# Design review: a minibinder against a Bacillota Nudix domain protein

The target is a Nudix hydrolase domain-containing protein from Bacillota, and the sequence used may cover just one domain of it.

Target sequence: MQRVDVVYALIYDSEKDKILMVHNVEQNVWSLPGGAVEKGETLEQALVREVKEETGLNAVTGGLVAINEKFFEKQGNHALLFTFQANVVTGKLGAEDEGEISAIEWVDRKIANERFPFYDGGFEPLLEVAIPYKFQPETK

The starting point is a minibinder of 76 residues: MKFKKAIEVDLEGKTSVLVDEDDNEYPVVAQEIIDRGYNFYEVTVEVEGVEYLLYQVVFEEDGKSFAVVMNVQRLN

Predicted structure:
């Protein structure tokens, strides 16, 4: 099996209690913004790129809120899926990949859980915990 | 010291001013830059006689570039 790393961005508006979700045209599914880590990327680089491509927002990683592991046996992939808090820095909503993303919506927790029933116990536990993620530059 | 961002950043990631968590500004006197791709840079800077290794990502807003500092390590 080939290792595949995947990142998801949990962009949460705490004032309105809303989660940002995207609709993928080809698979006709809603998910968090995110995707596969490309060769040579760190997890943070992949998250920044995917959020920009799918939502138009410039965001950075906060803490890590979930790790999921899955075998996609038909594809021969061993996936690790990293879900991060994502903190919006600047930008306006608008997918750069309009051929892949048909909608970007802020939704409440109930709708988020209905659309993306990926996390055991739903999205609620992910809003309550984070652990540090840091890329470690090499020291001289 | 905890730098949160850099302002007056050029297209090659060169940083002129660092900003700390209290919004104090610090001119950068000397620096070395390593391009890590995807607008991420490792920047070794000297500020007030102290060397820091920064990991930063550059964004653009209203035609001006700035950076968010994602990690800081003091070197001396």
């Amino acid at each position: 099996m080939q290792r595949v790393d995947v990142v998801y961005a949990l962009i949460y508006d705490s004032e309105k209690d809303k989660i940002l979700m995207v609709h993928n045209v080809e698979q006709n599914v809603w998910s968090l913004p995110g995707g596969a880590v490309e060769k040579g990327e760190t997890l943070e680089q992949a998250l920044v790129r995917e959020v920009k491509e799918e939502t138009g927002l410039n965001a950075v990683t906060g803490g890590l809120v979930a790790i999921n592991e899955k075998f996609f046996e038909k594809q021969g992939n061993h996936a690790l899926l990293f879900t991060f808090q994502a903190n919006v820095v600047t930008g306006k909503l608008g997918a750069e990949d309009e051929g892949e993303i048909s909608a970007i919506e802020w939704v409440d927790r109930k709708i988020a859980n209905e659309r993306f029933p990926f996390y055991d116990g739903g999205f609620e536990p992910l809003l309550e915990v984070a652990i540090p993620y840091k890329f470690q530059p090499e020291t001289k | 010291m905890k730098f949160k961002k850099a302002i007056e950043v050029d297209l090659e990631g060169k940083t002129s001013v660092l900003v700390d968590e209290d919004d104090n500004e610090y001119p950068v006197v000397a620096q070395e830059i390593i391009d890590r791709g995807y607008n991420f840079y490792e920047v070794t800077v000297e500020v007030e006689g102290v060397e820091y290794l920064l990991y930063q990502v550059v964004f653009e807003e209203d035609g001006k570039s700035f950076a968010v500092v994602m990690n800081v390590q003091r070197l001396n």

The site on the target includes a helix bearing Glu44, Gln45, Val48 and Arg49, and the loop before it, with Glu38 and Glu41. It also takes in the strand residues Asn58 to Thr61, Val89 and Thr90, and the tail from Lys134 to Lys140. The binder faces it mainly with strands 4 to 7.

All structures and binding outcomes here are computed predictions rather than measurements. Each step makes one or more substitutions in the running best binder and is compared with it.

## Glutamate 32 to glutamine

The binder's Glu32, on strand 4, forms a salt bridge with the target's Lys140. Predicted affinity after the change to glutamine is reduced. The variant has no dependable bound pose. Glutamine keeps the size but drops the charge, so attraction to the lysine probably helps position the binder. Glu32 stays.

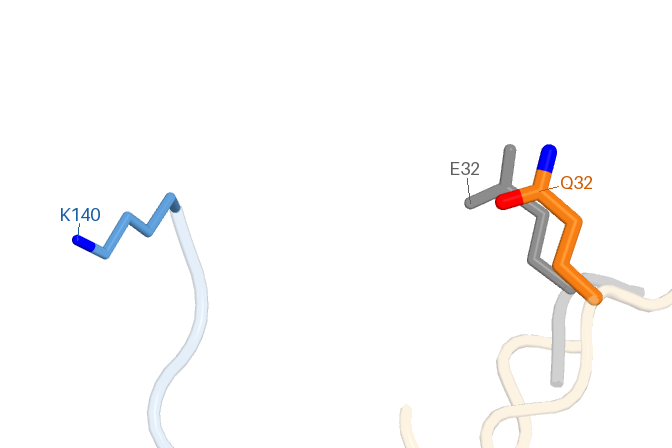
Glutamate 32 to glutamine near the target's Lys140, with the old side chain gray, the new one orange and target residues blue. Each close-up shows one of several predicted models, with close polar atoms joined by dashes; a bond that most other predictions lack is treated as absent in the text.

## Tyrosine 38 to arginine

The binder's Tyr38 sits in a loop, resting against the target's Glu41 and Gln45. With arginine here, predicted affinity is higher. Arg38 keeps those contacts, forms salt bridges with the target's Glu38 and Glu41, and lies against its Arg49. Pairing with the acidic loop apparently outweighs the like charge of Arg49. This variant becomes the running best.

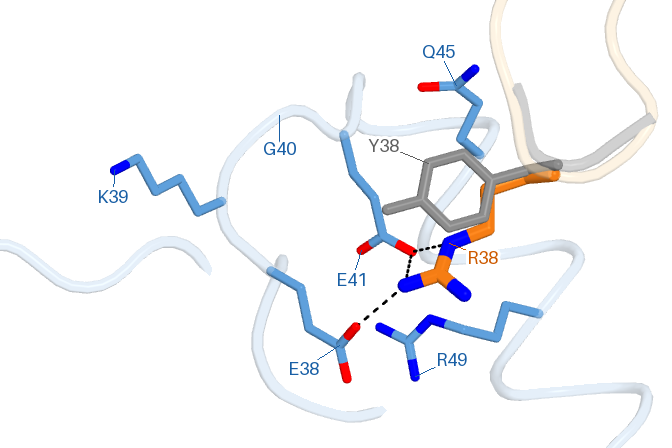
Tyrosine 38 to arginine, with the target's Glu38, Glu41, Gln45 and Arg49.

## Glutamate 61 to histidine

On strand 6, the binder's Glu61 hydrogen-bonds to the target's Thr90. If histidine replaces it, the running best is expected to remain the better binder. His61 also bonds to Thr90, so the contacts do not explain the loss. The substitution is set aside.

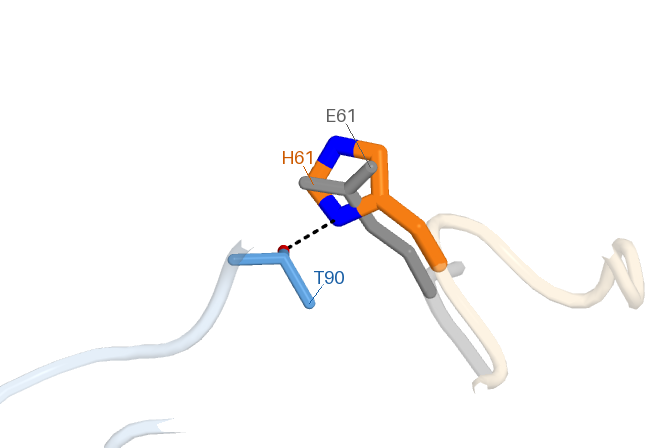
Glutamate 61 to histidine beside the target's Thr90.

## Arginine 36 to threonine, methionine 70 to arginine

The binder's Arg36, on strand 4, bonds through its backbone to the target's Gln45. Its Met70, on strand 7, lies against the target's Val60 and makes a backbone hydrogen bond to Lys134. Carrying both substitutions, the modelled complex appears more stable than the running best.

Thr36 only grazes Gln45. Arg70 keeps the methionine's contacts, adds packing and a salt bridge with the target's Glu44, and hydrogen-bonds to Thr61, including its backbone. Elsewhere, the binder's Tyr55 gains a bond to Gln45 and its Gln73 one to the Pro137 backbone, while its Leu53 leaves Pro137 and its Asn71 releases Gln136. The arginine network is a plausible cause, but neither substitution is tested alone. Both are carried forward.

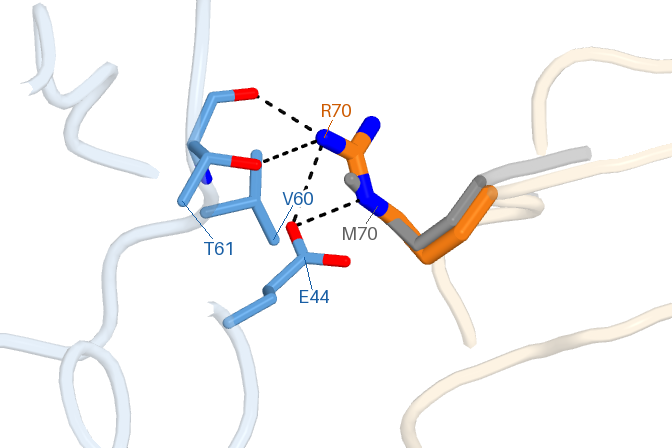
Methionine 70 to arginine among the target's Glu44, Val60 and Thr61.

## Glutamate 8 to aspartate

The binder's Glu8 is a loop residue with no lasting target contact. Computed affinity after shortening it to aspartate is reduced. Asp8 makes no lasting contact either, but the binder's Arg38 trades its salt bridge with the target's Glu38 for a bond to the Lys39 backbone, and its Gln73 releases Pro137. Any effect is presumably indirect. Glu8 is retained.

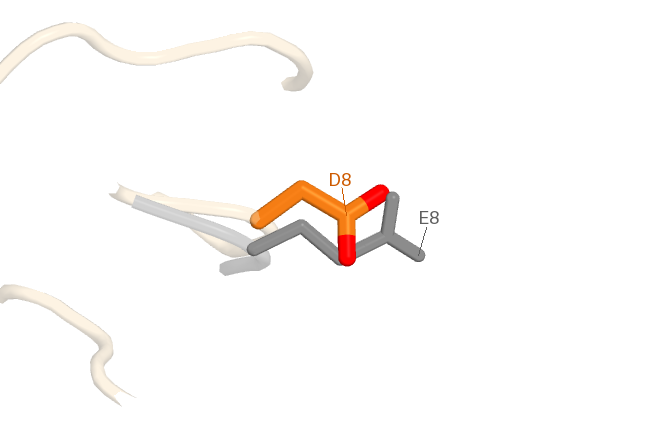
Glutamate 8 to aspartate, with no target residue near enough to draw.

## Phenylalanine 59 to valine, phenylalanine 66 to arginine, glutamine 73 to aspartate

The binder's Phe59, on strand 6, covers the target's Val48, Asn58, Val60 and Val89. On strand 7, its Phe66 meets Val89 and Thr90, and its Gln73 bonds to the Pro137 backbone. After these substitutions, predicted affinity is far lower.

Val59 reaches only Asn58, and Arg66 hardly engages the target. Asp73 pairs with the target's Lys134, while the binder's Arg70 and Asn71 lose their hydrogen bonds to the tail. Uncovering the target's valines is probably costly, though the effects cannot be separated. None is kept.

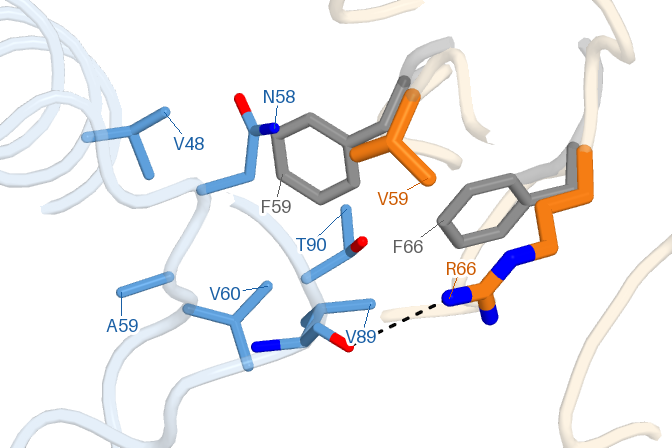
Phenylalanine 59 to valine and phenylalanine 66 to arginine, facing the target's Val48, Asn58, Val60, Val89 and Thr90.

## Glutamate 32 to aspartate, phenylalanine 40 to glutamine

In the running best, the binder's Glu32 only brushes the target's Lys140. Its Phe40, on strand 5, lies on the target's helix at Glu44, Gln45 and Val48. If both substitutions go ahead, the running best is predicted to be much the better binder. No reliable pose emerges. A polar amide may cover the helix poorly, but the shorter acid could also contribute. Both are dropped.

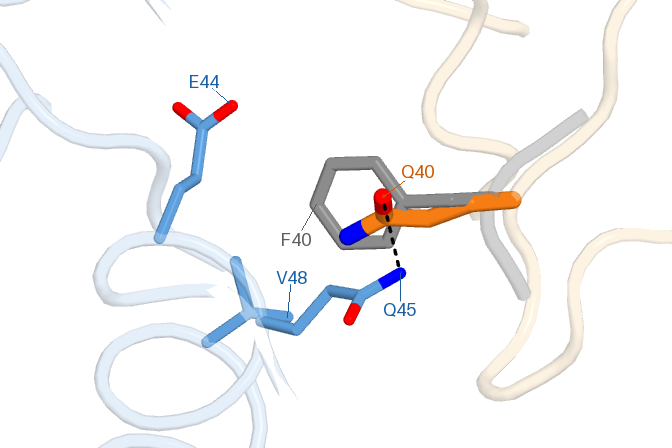
Phenylalanine 40 to glutamine against the target's Glu44, Gln45 and Val48.

## Glutamate 42 to histidine

The binder's Glu42, on strand 5, rests against the target's Pro137. With histidine there, the modelled complex appears less stable than the running best. His42 merely skims the target's Phe135 and Pro137. The binder's Tyr55 loses its hold on Gln45 and Pro137, and its Arg70 the backbone bond to Lys134. The ring may unsettle the fit along the tail. Glu42 stays.

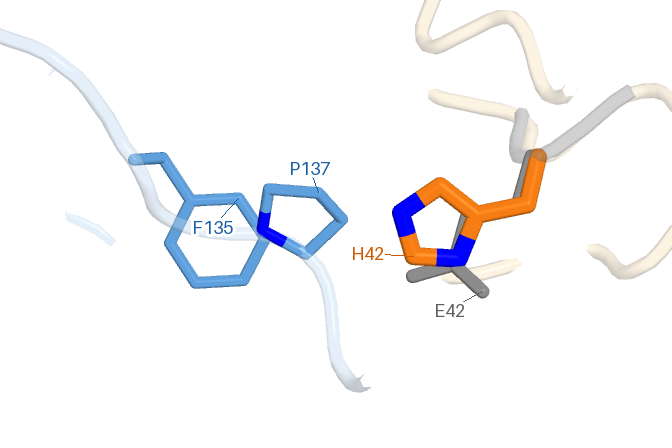
Glutamate 42 to histidine near the target's Phe135 and Pro137.

## Arginine 70 to threonine

The binder's Arg70 engages the target's Glu44, Val60, Thr61 and Lys134. Predicted affinity after the change to threonine is sharply reduced. Thr70 just rests on Glu44. The binder's Arg38 also loses its salt bridge to the target's Glu38, and its Phe59 leaves Val48. This lone substitution suggests that arginine's reach and charge both support the interface. Arg70 is retained.

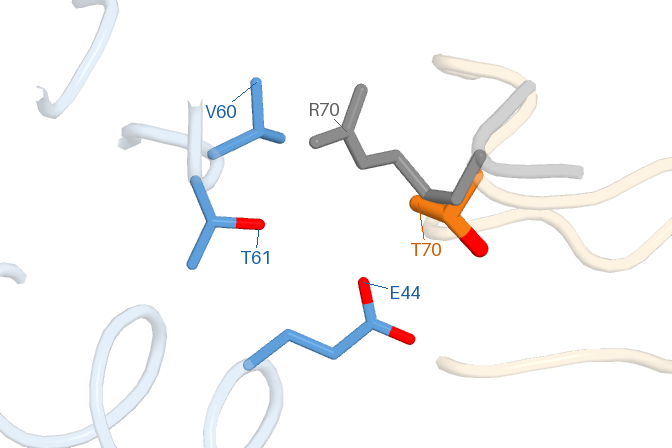
Arginine 70 to threonine, with the target's Glu44, Val60 and Thr61.

## Glutamate 61 to aspartate

The binder's Glu61 still hydrogen-bonds to the target's Thr90. With aspartate instead, predicted affinity is about the same. Asp61 keeps the bond and also nestles against Thr90, so either acid seems able to reach this partner. The running best is unchanged.

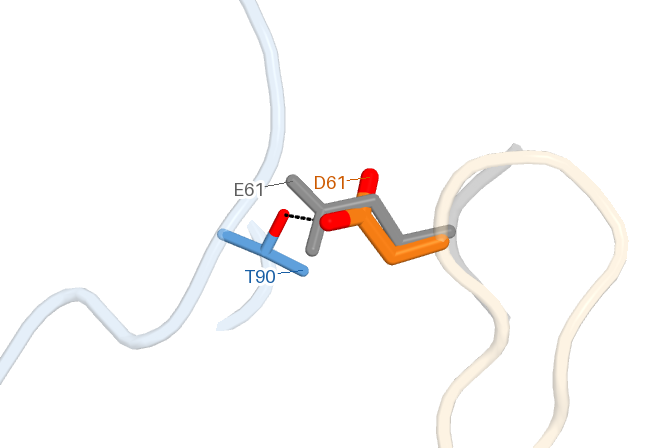
Glutamate 61 to aspartate next to the target's Thr90.

## Glutamate 32 to asparagine, glycine 37 to alanine, glutamate 42 to arginine

The binder's Glu32 lightly touches the target's Lys140, its Gly37 on strand 4 makes a backbone bond to Gln45, and its Glu42 meets Pro137. If these substitutions are made, the running best is expected to bind far better than the variant. The model cannot place the variant with confidence. Removing acids near the lysine-bearing tail or restricting the backbone at the glycine could each be responsible. All are discarded.

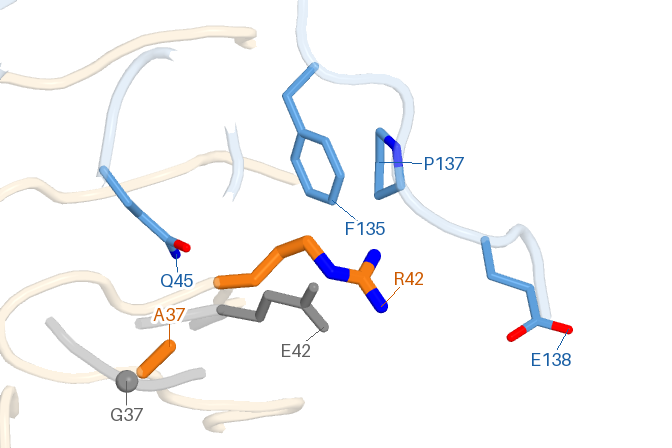
Glutamate 42 to arginine and glycine 37 to alanine, with the target's Gln45, Phe135, Pro137 and Glu138.

## Phenylalanine 40 to tyrosine, valine 57 to threonine

The binder's Phe40 covers the target's Glu44, Gln45 and Val48, while its Val57, on strand 6, scarcely reaches Val60. Carrying both substitutions, the modelled complex appears much less stable than the running best, and has no trustworthy pose. Each introduces a hydroxyl near the target's valines, where it may lack a partner, though neither can be blamed individually. Neither is kept.

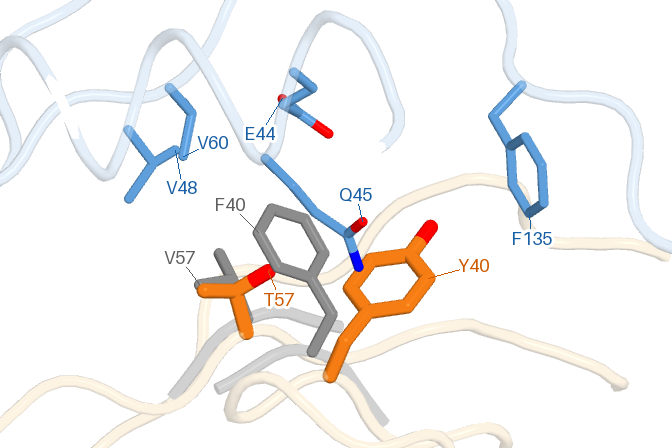
Phenylalanine 40 to tyrosine and valine 57 to threonine, near the target's Glu44, Gln45, Val48, Val60 and Phe135.

## Threonine 36 to arginine, glutamate 61 to histidine, glutamine 73 to leucine

The binder's Thr36 grazes the target's Gln45, its Glu61 bonds to Thr90, and its Gln73 bonds to the Pro137 backbone. Predicted affinity after these substitutions is improved.

Arg36 regains the backbone bond to Gln45, His61 keeps the bond to Thr90, and Leu73 settles against the target's Pro137 and Thr139. The binder's Leu53 returns to Pro137, while its Tyr55 gives up the bond to Gln45. Since histidine 61 alone was unfavorable earlier, the gain may come from nonpolar packing on the tail or from restoring Arg36, but nothing separates them. All three are carried forward.

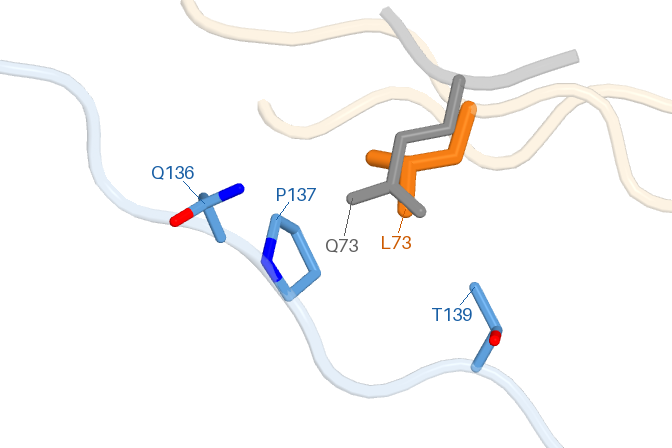
Glutamine 73 to leucine beside the target's Gln136, Pro137 and Thr139.

## Phenylalanine 40 to leucine, phenylalanine 59 to threonine, histidine 61 to tyrosine

The binder's Phe40 lies on the target's helix, its Phe59 spans Val48, Asn58, Val60 and Val89, and its His61 bonds to Thr90. After these substitutions, computed affinity is far lower, and the pose is uncertain. Replacing both phenylalanines with smaller residues probably strips away much of the hydrophobic contact, although the tyrosine may contribute too. The running best stands.

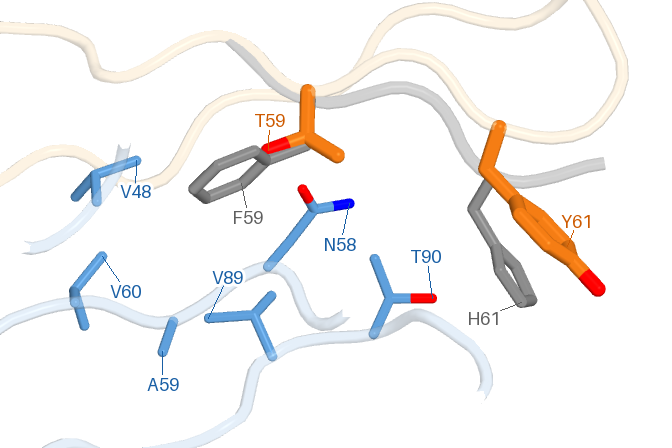
Phenylalanine 59 to threonine and histidine 61 to tyrosine, overlaid on the earlier design's pose, with the target's Val48, Asn58, Val60, Val89 and Thr90.

## Glutamate 32 to lysine, glutamate 42 to alanine, leucine 53 to glutamine

The binder's Glu32 now pairs with the target's Lys140 again. Its Glu42 skims Phe135 and Pro137, and its Leu53, on strand 6, sits against Pro137. If these substitutions go ahead, the running best is predicted to be the better binder by a wide margin.

Lys32 and Ala42 hold no lasting contact, and Gln53 only brushes the tail. The binder's Tyr55 and Leu75 lose the target's Pro137 and Thr139, respectively. Charge reversal and lost nonpolar packing may together loosen the tail. None is adopted.

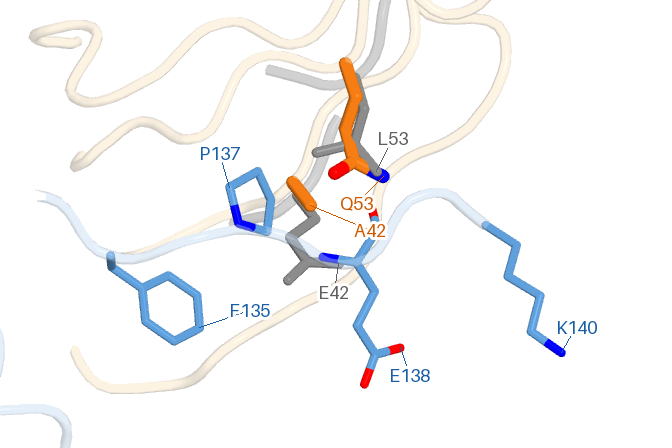
Leucine 53 to glutamine and glutamate 42 to alanine, near the target's Phe135, Pro137, Glu138 and Lys140.

## Glutamate 42 to glycine, histidine 61 to tyrosine, leucine 73 to tryptophan

The binder's Glu42 lightly touches the target's Phe135 and Pro137, its His61 bonds to Thr90, and its Leu73 rests on Pro137 and Thr139. With these substitutions, the modelled complex appears less stable than the running best.

Gly42 falls out of contact, and Tyr61 lies against the target's Thr90 and Gly91 without the hydrogen bond. Trp73 extends to Gln136, but the binder's Leu53 and Leu75 lose the tail. Tryptophan may crowd its neighbors, or glycine may weaken the strand. All are dropped.

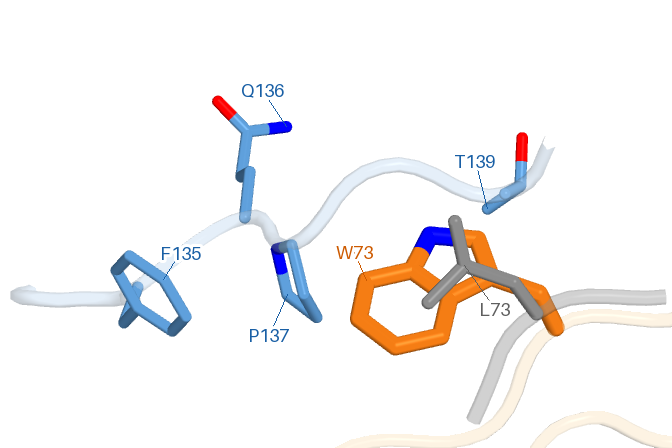
Leucine 73 to tryptophan, with the target's Phe135, Gln136, Pro137 and Thr139.

## Arginine 70 to leucine, leucine 73 to asparagine

The binder's Arg70 links the target's Glu44, Val60, Thr61 and Lys134, and its Leu73 covers Pro137 and Thr139. Expected affinity after both substitutions is greatly reduced. Leu70 preserves the packing and the backbone bond to Lys134 but loses the salt bridge and the bonds to Thr61. Asn73 hardly reaches Pro137. This fits a need for arginine's polar tip, though lost tail packing may share the blame. Neither is retained.

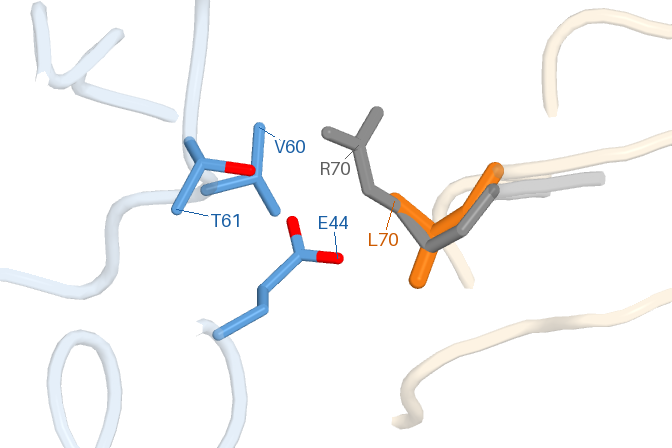
Arginine 70 to leucine among the target's Glu44, Val60 and Thr61.

## Tyrosine 55 to phenylalanine, histidine 61 to phenylalanine

The binder's Tyr55, on strand 6, lies against the target's Phe135 and Pro137, and its His61 bonds to Thr90. With phenylalanine at both positions, predicted affinity is lower. Phe55 keeps the same partners, Phe61 rests on the target's Thr90 and Gly91, and the binder's Leu53 leaves Pro137. Losing the Thr90 hydrogen bond may matter, but so may losing the tyrosine hydroxyl. The running best remains.

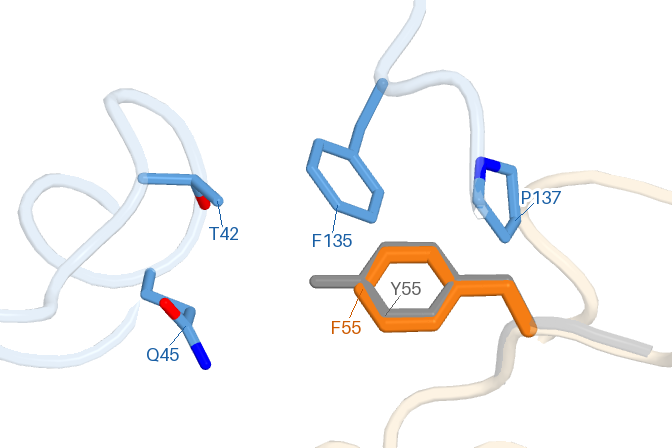
Tyrosine 55 to phenylalanine near the target's Thr42, Gln45, Phe135 and Pro137.

## Leucine 73 to glutamate

The binder's Leu73 sits on the target's Pro137 and Thr139. If glutamate takes its place, the running best is expected to stay the better binder. Glu73 forms a salt bridge with the target's Lys134, but the binder's Tyr55 leaves Pro137, and its Arg70 and Asn71 lose their bonds to the tail. Asp73 came with the same bridge and the same lost hydrogen bonds, suggesting that an acid here draws the tail out of position. Leu73 stays.

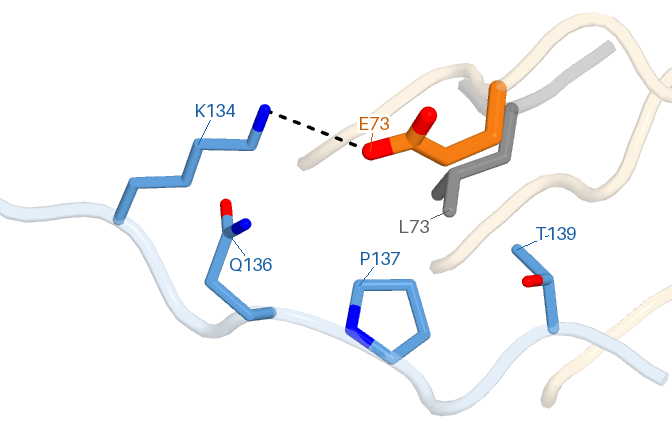
Leucine 73 to glutamate, with the target's Lys134, Gln136, Pro137 and Thr139.

## The resulting design

The overall best design has this sequence: MKFKKAIEVDLEGKTSVLVDEDDNEYPVVAQEIIDRGRNFYEVTVEVEGVEYLLYQVVFEHDGKSFAVVRNVLRLN

It differs from the start by tyrosine 38 to arginine, glutamate 61 to histidine, methionine 70 to arginine and glutamine 73 to leucine. It is predicted to bind far better than the starting design, with a confidently modelled interface.

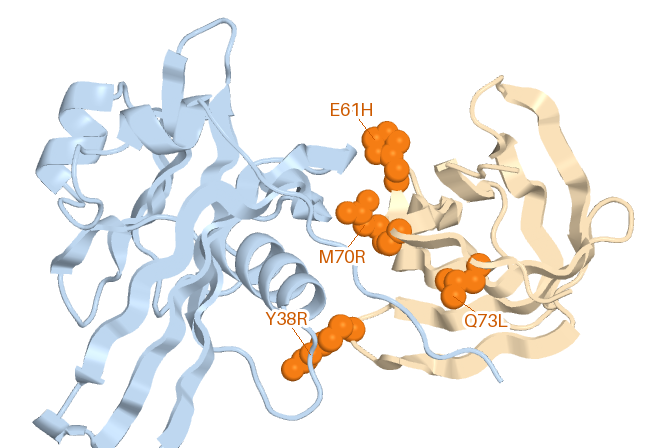
The whole final complex, with the target pale blue, the binder pale orange and side chains that differ from the start as orange spheres.

## What this target wants from a binder

The predictions favor arginine at binder position 38, facing the target's Glu38 and Glu41, and at position 70, reaching its Glu44 and Thr61. They also favor glutamate at binder position 32, opposite the target's Lys140.

The binder's Phe40, Phe59 and Phe66, with Val68, cover the hydrophobic surface formed by the target's Val48, Val60 and Val89. Every variant replacing one of these rings is predicted to fare far worse, though always alongside other substitutions. The binder's Arg36 and Gly37 supply backbone bonds to the target's Gln45. Binder position 61 seems to suit a hydrogen-bond partner for the target's Thr90, with no evidence that histidine beats an acid.

Along the target's tail, the predictions favor packing from the binder's Leu53, Tyr55, Leu73 and Leu75, with its Asn71 bonded to the Phe135 backbone. They argue against an acid at binder position 73, a shorter, uncharged residue at 70, loss of the charge at 32 and replacement of its Glu42. A new salt bridge appears worthwhile only when the surrounding packing and backbone bonds survive it.